Q: The target is a phage protein from Bartonella, possibly a single domain of it: MALKIHAKWYLQQAENTFTSLQAPRLHWALRNAINTTAKQVKRFAEKKVAEDASIPPKRVKKGVYINDKATAKFLEADIIGSASPLPLKIFKARETKRGVIYKIFDKREVMPHGFIRGGKFPERVNLKMGGHVFTRTSGDKFPIAKQDGTSIAYVMSKTKVSSSIEHHARERLTKNIQSQIARQEYMVNQKASHS

The starting design is a 79-residue minibinder: SKEEEKKLDIEANKIVIREAEKEIARLKREIKALEQGGSSGLFFKSLGKMAKVIINERIIKENEKRIRELEEDIARLRS

The predicted pose of the binder on its target:
Amino acid sequence: MALKIHAKWYLQQAENTFTSLQAPRLHWALRNAINTTAKQVKRFAEKKVAEDASIPPKRVKKGVYINDKATAKFLEADIIGSASPLPLKIFKARETKRGVIYKIFDKREVMPHGFIRGGKFPERVNLKMGGHVFTRTSGDKFPIAKQDGTSIAYVMSKTKVSSSIEHHARERLTKNIQSQIARQEYMVNQKASHS
Amino acid sequence: SKEEEKKLDIEANKIVIREAEKEIARLKREIKALEQGGSSGLFFKSLGKMAKVIINERIIKENEKRIRELEEDIARLRS
């Protein structure tokens, strides 16, 4: 007798933890919370990556995206950072007497023997090669190699950046779950008051 | 008796807490495994698992609150 009463009460506690919401409304609330959080985390990750690596925000925005959205049956969403290397030119690269200077990871760097134009400094000639940074791969005039800086995926994987994004995701998800549960409760109460 | 029913309710709440704690531990291990898997380019594939952790943490807090209320009720019945 007493064991049956407690088993029933235990099941009711599990079902009613979120103020009487049951499937499917609980799953709808979670789906919405996860998808809202994914959008917020995408925007936050874009900001943190641009700041950490000194990447133009518009370029970062193109490389951070939501792969899959959550559904009521599959309560998960993925955020992806592009692994494609970014060309060095986007890091405010310019030619100087000492080589190509640029800014990456909030530091000014010099690439000795880097070039953007042809000829001898300062009488340089435009190579019409997209403004990219090159170096020679040997002591010879050719071949040349286009220079890249970093990738969005690499920056996102750095411990400081990834931990900051994870913390933000947890904080937003907590608030969004609460908000979405409250919205579903409001909808249930509206239907009950018209019955 | 009323006191005996409240003590049984306390034990039921403790069972719910223990099950939620087990689920949180399982979910955290799964999240850690996903991070260690080295999925290049795929940064977050744990939002759903994280949501379930948050739900179970909330379950624990509500059951702990209920236990405190039941213990206060028992104290009143004994005085």

How does it sit?

A: The structures, and every gain, loss or tie described here, are computed rather than measured. A short binder strand pairs with the target's backbone at Ile79. The binder's second helix lies against the target's Phe18, Ile34, Leu173 and Ile177, while its first reaches target Trp9 and Tyr10. Each trial makes substitutions in the binder and is compared with the best design so far, the reference.

Q: Loop residue Leu42 rests on target Asp78 and Ile80. Is Leu42 to Ser predicted to weaken the interaction?

A: No, it is essentially unaffected, and the reference stays. The binder shifts, and serine only grazes target Gly81, Ala83 and Ala153. New hydrogen bonds to target Glu76 and Ala77 may offset lost strand pairing.

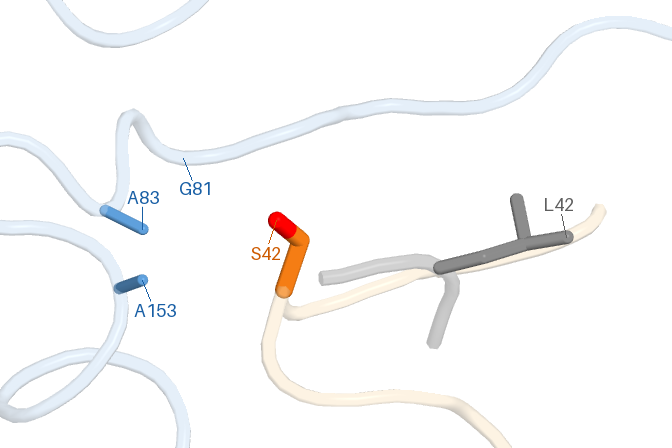
Leu42 to Ser near target Gly81, Ala83 and Ala153, the old binder overlaid on the new pose, with the old side chain gray, the new orange and target residues blue. Here and below, any dashes link polar atoms that lie close in one sampled model; the discussion ignores those that don't recur across predictions.

Q: Glu19 brushes target Tyr10, while Leu47 sits against target Ile34 and Ala38. Does Glu19 to Arg with Leu47 to Gly outperform the reference in predicted binding?

A: No, it underperforms, with no reliable placement. Glycine removes a hydrophobic anchor and may loosen the second helix, though arginine could also contribute.

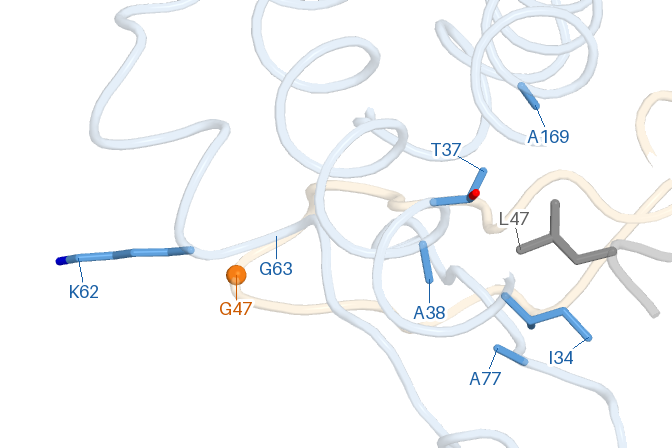
Leu47 to Gly, overlaid on the earlier pose, near target Ile34, Thr37 and Ala38.

Q: Leu8 has no lasting target contact, and Asn13 skims target Gln13. Do Leu8 to Val and Asn13 to Asp weaken or strengthen predicted binding?

A: They weaken it, leaving the pose uncertain. Such sparse contacts don't explain why.

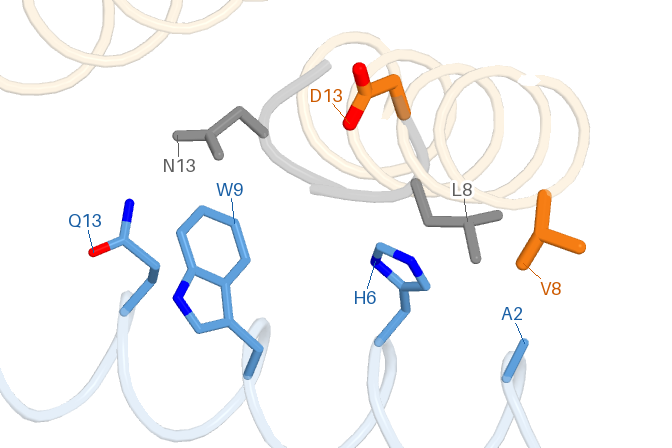
Leu8 to Val and Asn13 to Asp, overlaid on the earlier pose, near target His6, Trp9 and Gln13.

Q: On the strand, Phe43 nestles among target Met156, Ser162 and Ile165. Does Phe43 to Tyr weaken the modelled interaction?

A: No, it is about the same, and the reference stands. The binder moves and tyrosine lies on target Ile80 instead. Its hydroxyl may suit the original pocket poorly, with new contacts at target Glu76 and Ala77 compensating.

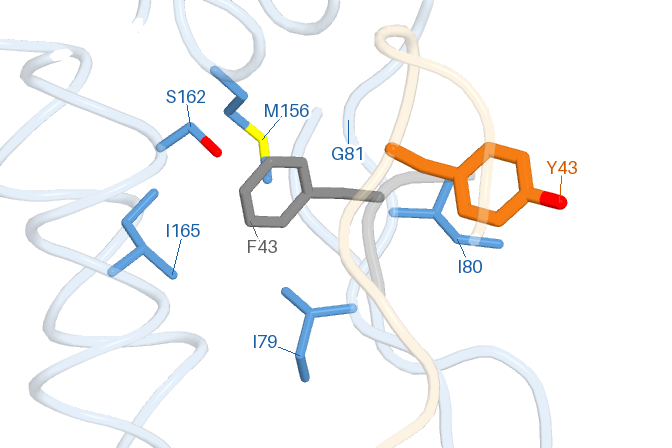
Phe43 to Tyr with target Ile80, Met156, Ser162 and Ile165.

Q: Asp9 grazes target Trp9, and Ile54 meets target Leu173, Thr174 and Ile177. Is Asp9 to Ile with Ile54 to Thr expected to outperform the reference?

A: No, it underperforms and finds no dependable pose. Smaller, polar threonine probably covers that hydrophobic patch poorly, but the substitutions aren't separated.

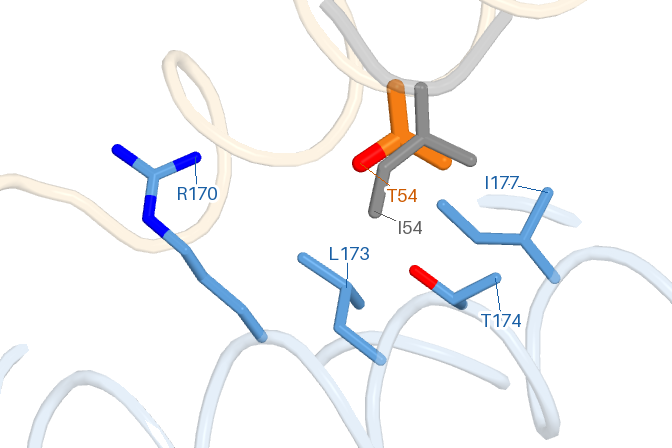
Ile54 to Thr beside target Leu173, Thr174 and Ile177.

Q: Glu35 lies near the like-charged target Glu166, and Phe43 occupies its pocket by target Met156. Do Glu35 to Ala and Phe43 to Trp weaken or strengthen predicted binding?

A: They strengthen it, and this becomes the reference. In a shifted pose, tryptophan contacts target Ile79, Met156, Ser157 and Ile165, hydrogen-bonding to target Ser162 and the Met156 backbone. Alanine makes no lasting contact. Fuller packing and relief of charge repulsion could both help.

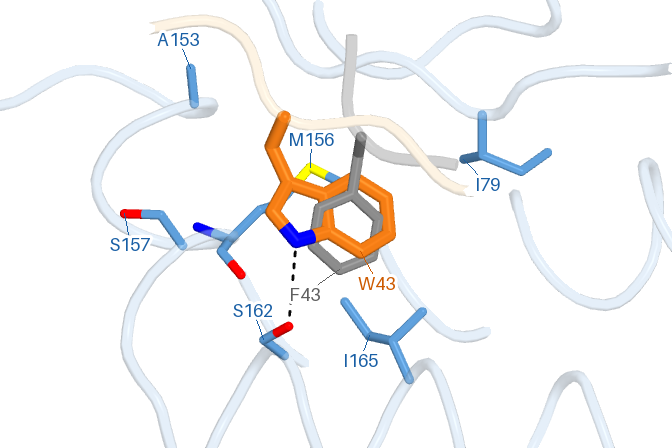
Phe43 to Trp among target Ile79, Met156, Ser157, Ser162 and Ile165.

Q: Gly48 hydrogen-bonds through its backbone to target Glu76. Is Gly48 to Arg predicted to weaken the interaction?

A: Yes, greatly, and no trustworthy pose emerges. Despite the complementary charge, so close an approach probably leaves no room for arginine.

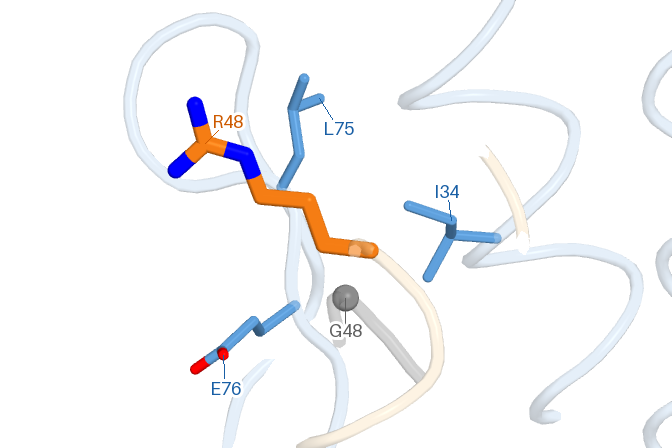
Gly48 to Arg near target Ile34, Leu75 and Glu76.

Q: Lys49 now only brushes target Glu76. Does Lys49 to Glu outperform the reference in modelled binding?

A: No, it falls far short, without a settled placement. The reversed charge plausibly repels that target glutamate.

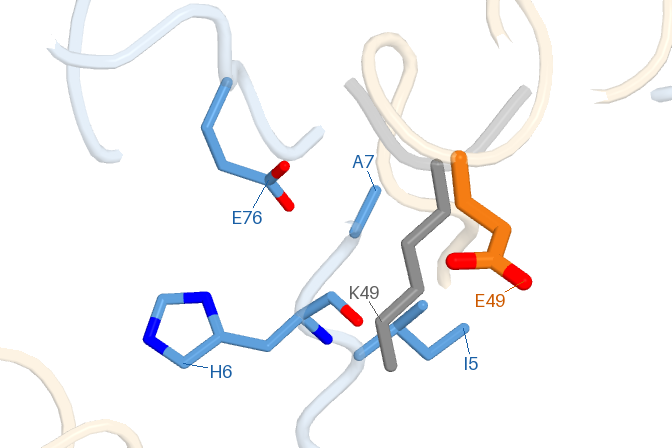
Lys49 to Glu near target His6 and Glu76.

Q: Ile54 still covers target Leu173, Thr174 and Ile177. Does Ile54 to His alone weaken or strengthen predicted binding?

A: It weakens it sharply, and the pose becomes unreliable. Like the threonine trial, this suggests the patch prefers an aliphatic, nonpolar partner.

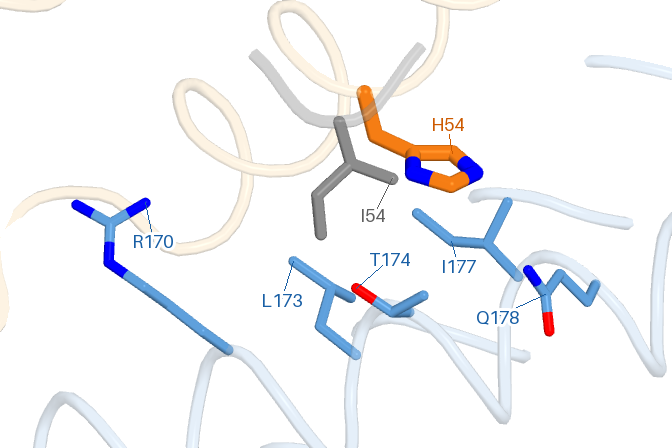
Ile54 to His beside target Leu173, Thr174 and Ile177.

Q: Ala12, in the first helix, no longer keeps steady contact with the target. Does Ala12 to Pro weaken the computed interaction?

A: Yes, severely, with no clear docking position. Proline lacks the backbone hydrogen a helix needs, so it likely disturbs the binder's fold.

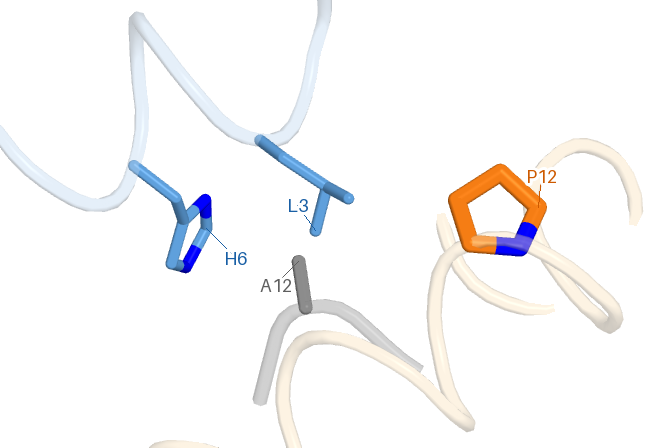
Ala12 to Pro, overlaid on the earlier pose, near target Leu3 and His6.

Q: Ala51 presses against target Ile34. Is Ala51 to Val expected to outperform the reference?

A: No, it does much worse and cannot be placed reliably. A branched side chain probably crowds this tight spot between helices.

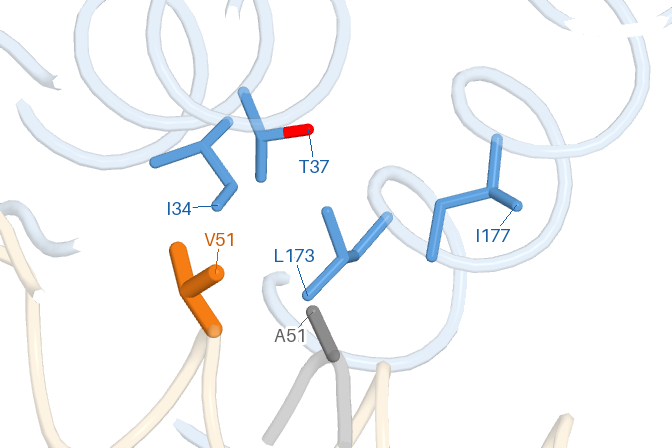
Ala51 to Val, overlaid on the earlier pose, near target Ile34, Thr37 and Leu173.

Q: Leu42 now leans on target Ala83. Does Leu42 to Val weaken or strengthen predicted binding?

A: It strengthens it, and valine is carried forward. It only lightly touches target Ile80, and contacts elsewhere are both gained and lost. Valine's preference for extended backbone may suit the entrance to the strand, but the contacts offer no clear explanation.

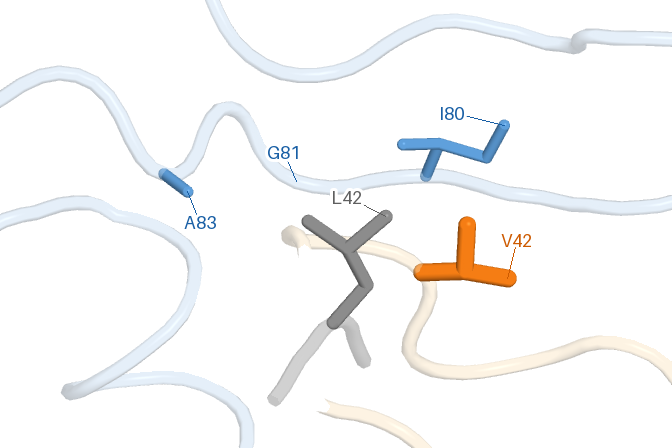
Leu42 to Val near target Ile80, Gly81 and Ala83.

Q: Phe44 pairs with the target's Ile79 backbone and lies on target Glu166 and Ala169, while Lys45 skims target residues 76 to 78. Do Phe44 to Arg and Lys45 to Phe weaken the modelled interaction?

A: No, it tightens, and both join the reference. Phe45 takes over the former contacts of Phe44, while Arg44 lies on target Ile80 and forms a salt bridge with target Asp78. The strand seems to slip by a residue, keeping its aromatic anchor and adding a charge pair.

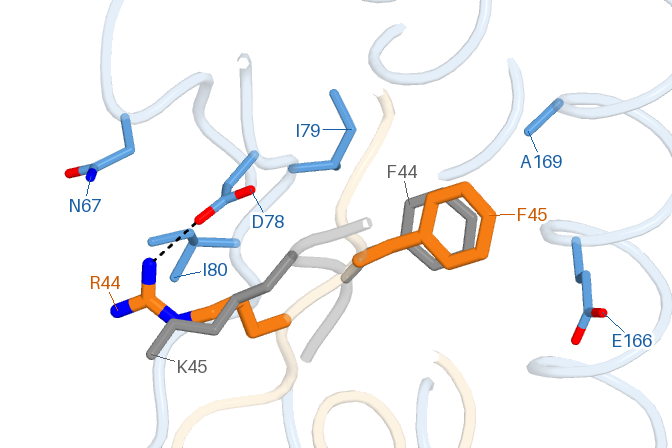
Phe44 to Arg and Lys45 to Phe with target Asp78, Ile79, Ile80, Glu166 and Ala169.

Q: Asp9 has no steady target contact at this point. Does Asp9 to Gln outperform the reference in predicted binding?

A: No, it underperforms. Glutamine makes no steady contact either, and small changes elsewhere leave the loss unexplained.

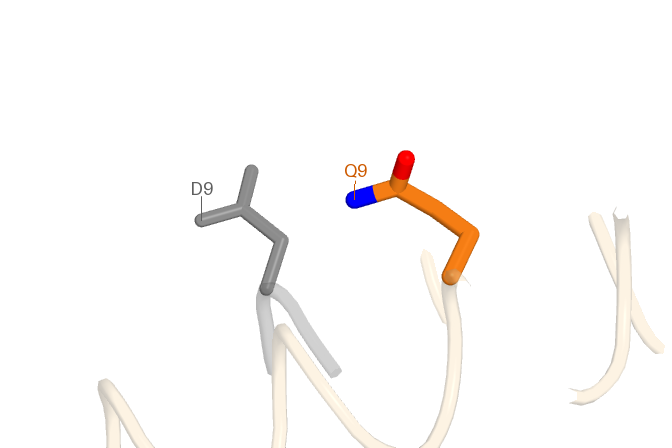
Asp9 to Gln, the old binder overlaid on the new pose, with no target residue close enough to draw.

Q: Leu8 also remains clear of the target. Does Leu8 to Val alone weaken or strengthen predicted binding?

A: It strengthens it, giving a new reference. Valine stays clear too, so the contacts don't account for the gain. This casts suspicion on Asn13 to Asp in the earlier pairing, although the surrounding design has changed.

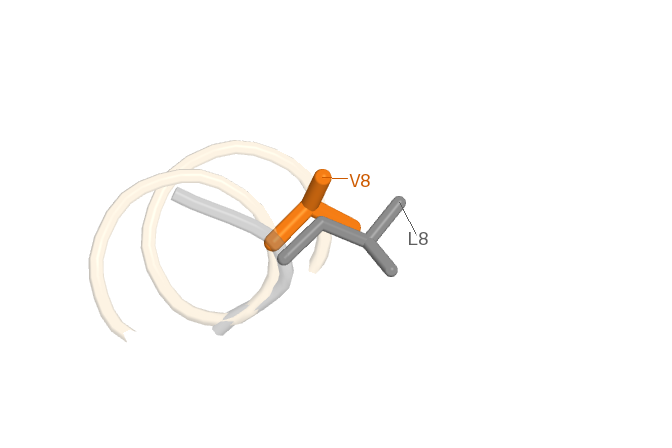
Leu8 to Val, with no target residue close enough to draw.

Q: Leu47 sits against target Thr37, Ala38 and Ile79, and Ala51 against target Ile34. Are Leu47 to Ile and Ala51 to Ile predicted to weaken the interaction?

A: Yes, by a wide margin. Ile47 additionally reaches target Ile34, Val41 and Leu173, and Ile51 still meets target Ile34, but the binder shifts and Ile54 loses target Ile177. Crowding at 51 would fit the valine result, though Ile47 may share the blame.

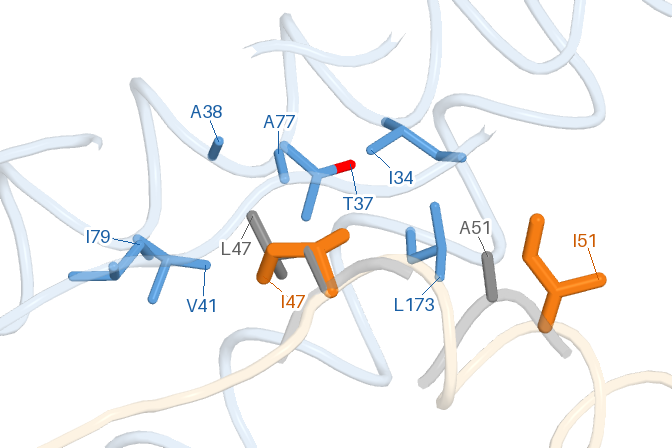
Leu47 to Ile and Ala51 to Ile among target Ile34, Thr37, Ala38, Val41, Ile79 and Leu173.

Q: Phe45 lies on target Glu166 and Ala169, and Ile59 on target Tyr10, Gln13 and Phe18. Does Phe45 to Tyr with Ile59 to Leu outperform the reference in computed binding?

A: No, it does far worse. Both keep those contacts and leucine adds target Thr17, though the pose shifts. The hydroxyl may be awkwardly placed, but the contacts reveal little and neither substitution is isolated.

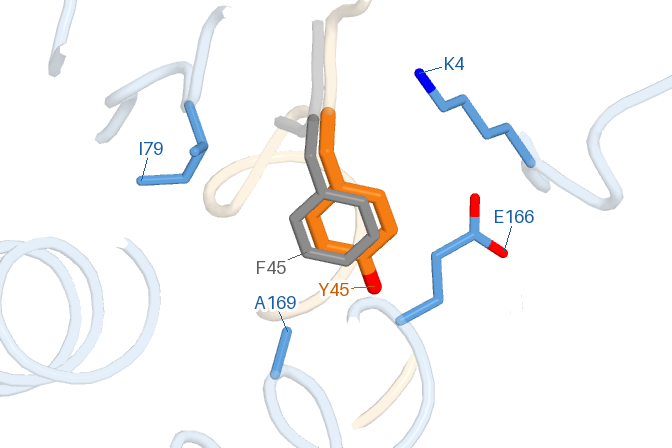
Phe45 to Tyr with target Ile79, Glu166 and Ala169.

Q: Phe45 is still in place, and Met50 touches target Glu166, Arg170 and Leu173. Do Phe45 to Ile and Met50 to Leu weaken or strengthen predicted binding?

A: Neither; it holds steady, and the reference is kept. Ile45 retains the strand pairing and meets target Ile79 and Glu166, while Leu50 covers target Ala169, Arg170 and Leu173. Together they seem to fill much the same surface.

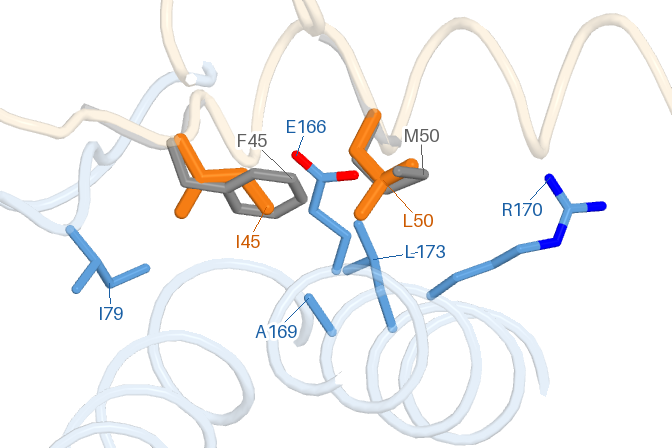
Phe45 to Ile and Met50 to Leu with target Ile79, Glu166, Ala169, Arg170 and Leu173.

Q: Which design is best overall?

A: The one carrying Leu8 to Val, Glu35 to Ala, Leu42 to Val, Phe43 to Trp, Phe44 to Arg and Lys45 to Phe. It is predicted to bind far better than the start, with a confidently modelled interface: SKEEEKKVDIEANKIVIREAEKEIARLKREIKALAQGGSSGVWRFSLGKMAKVIINERIIKENEKRIRELEEDIARLRS

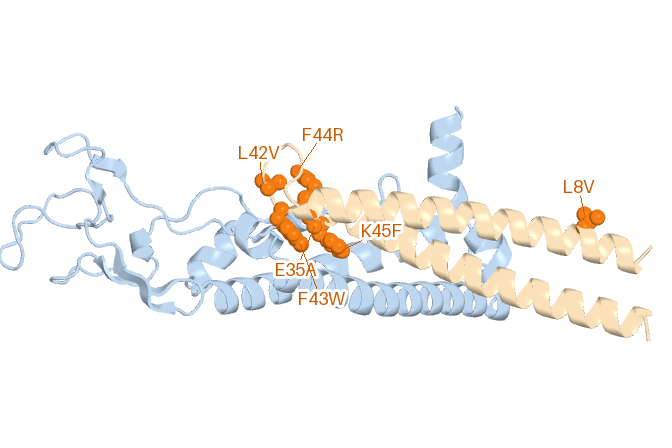
The final complex, target pale blue and binder pale orange, with side chains that differ from the start as orange spheres.

Q: What does this target want from a binder?

A: The predictions favor a strand paired with target Ile79 and Gly81, preceded by valine at 42. It carries tryptophan at 43 for the pocket by target Met156, arginine at 44 facing target Asp78, and a nonpolar residue at 45, though these gains came from paired substitutions.

In the second helix, they favor hydrophobic side chains at 47, 50 and 54, with tiny ones at 48 and 51. Ile55 and Ile59, against target Tyr10 and Phe18, extend the modelled interface. They disfavor bulk at 48 or 51, polar residues at 54, proline within the first helix, and negative charge beside target Glu76 or, less certainly, target Glu166.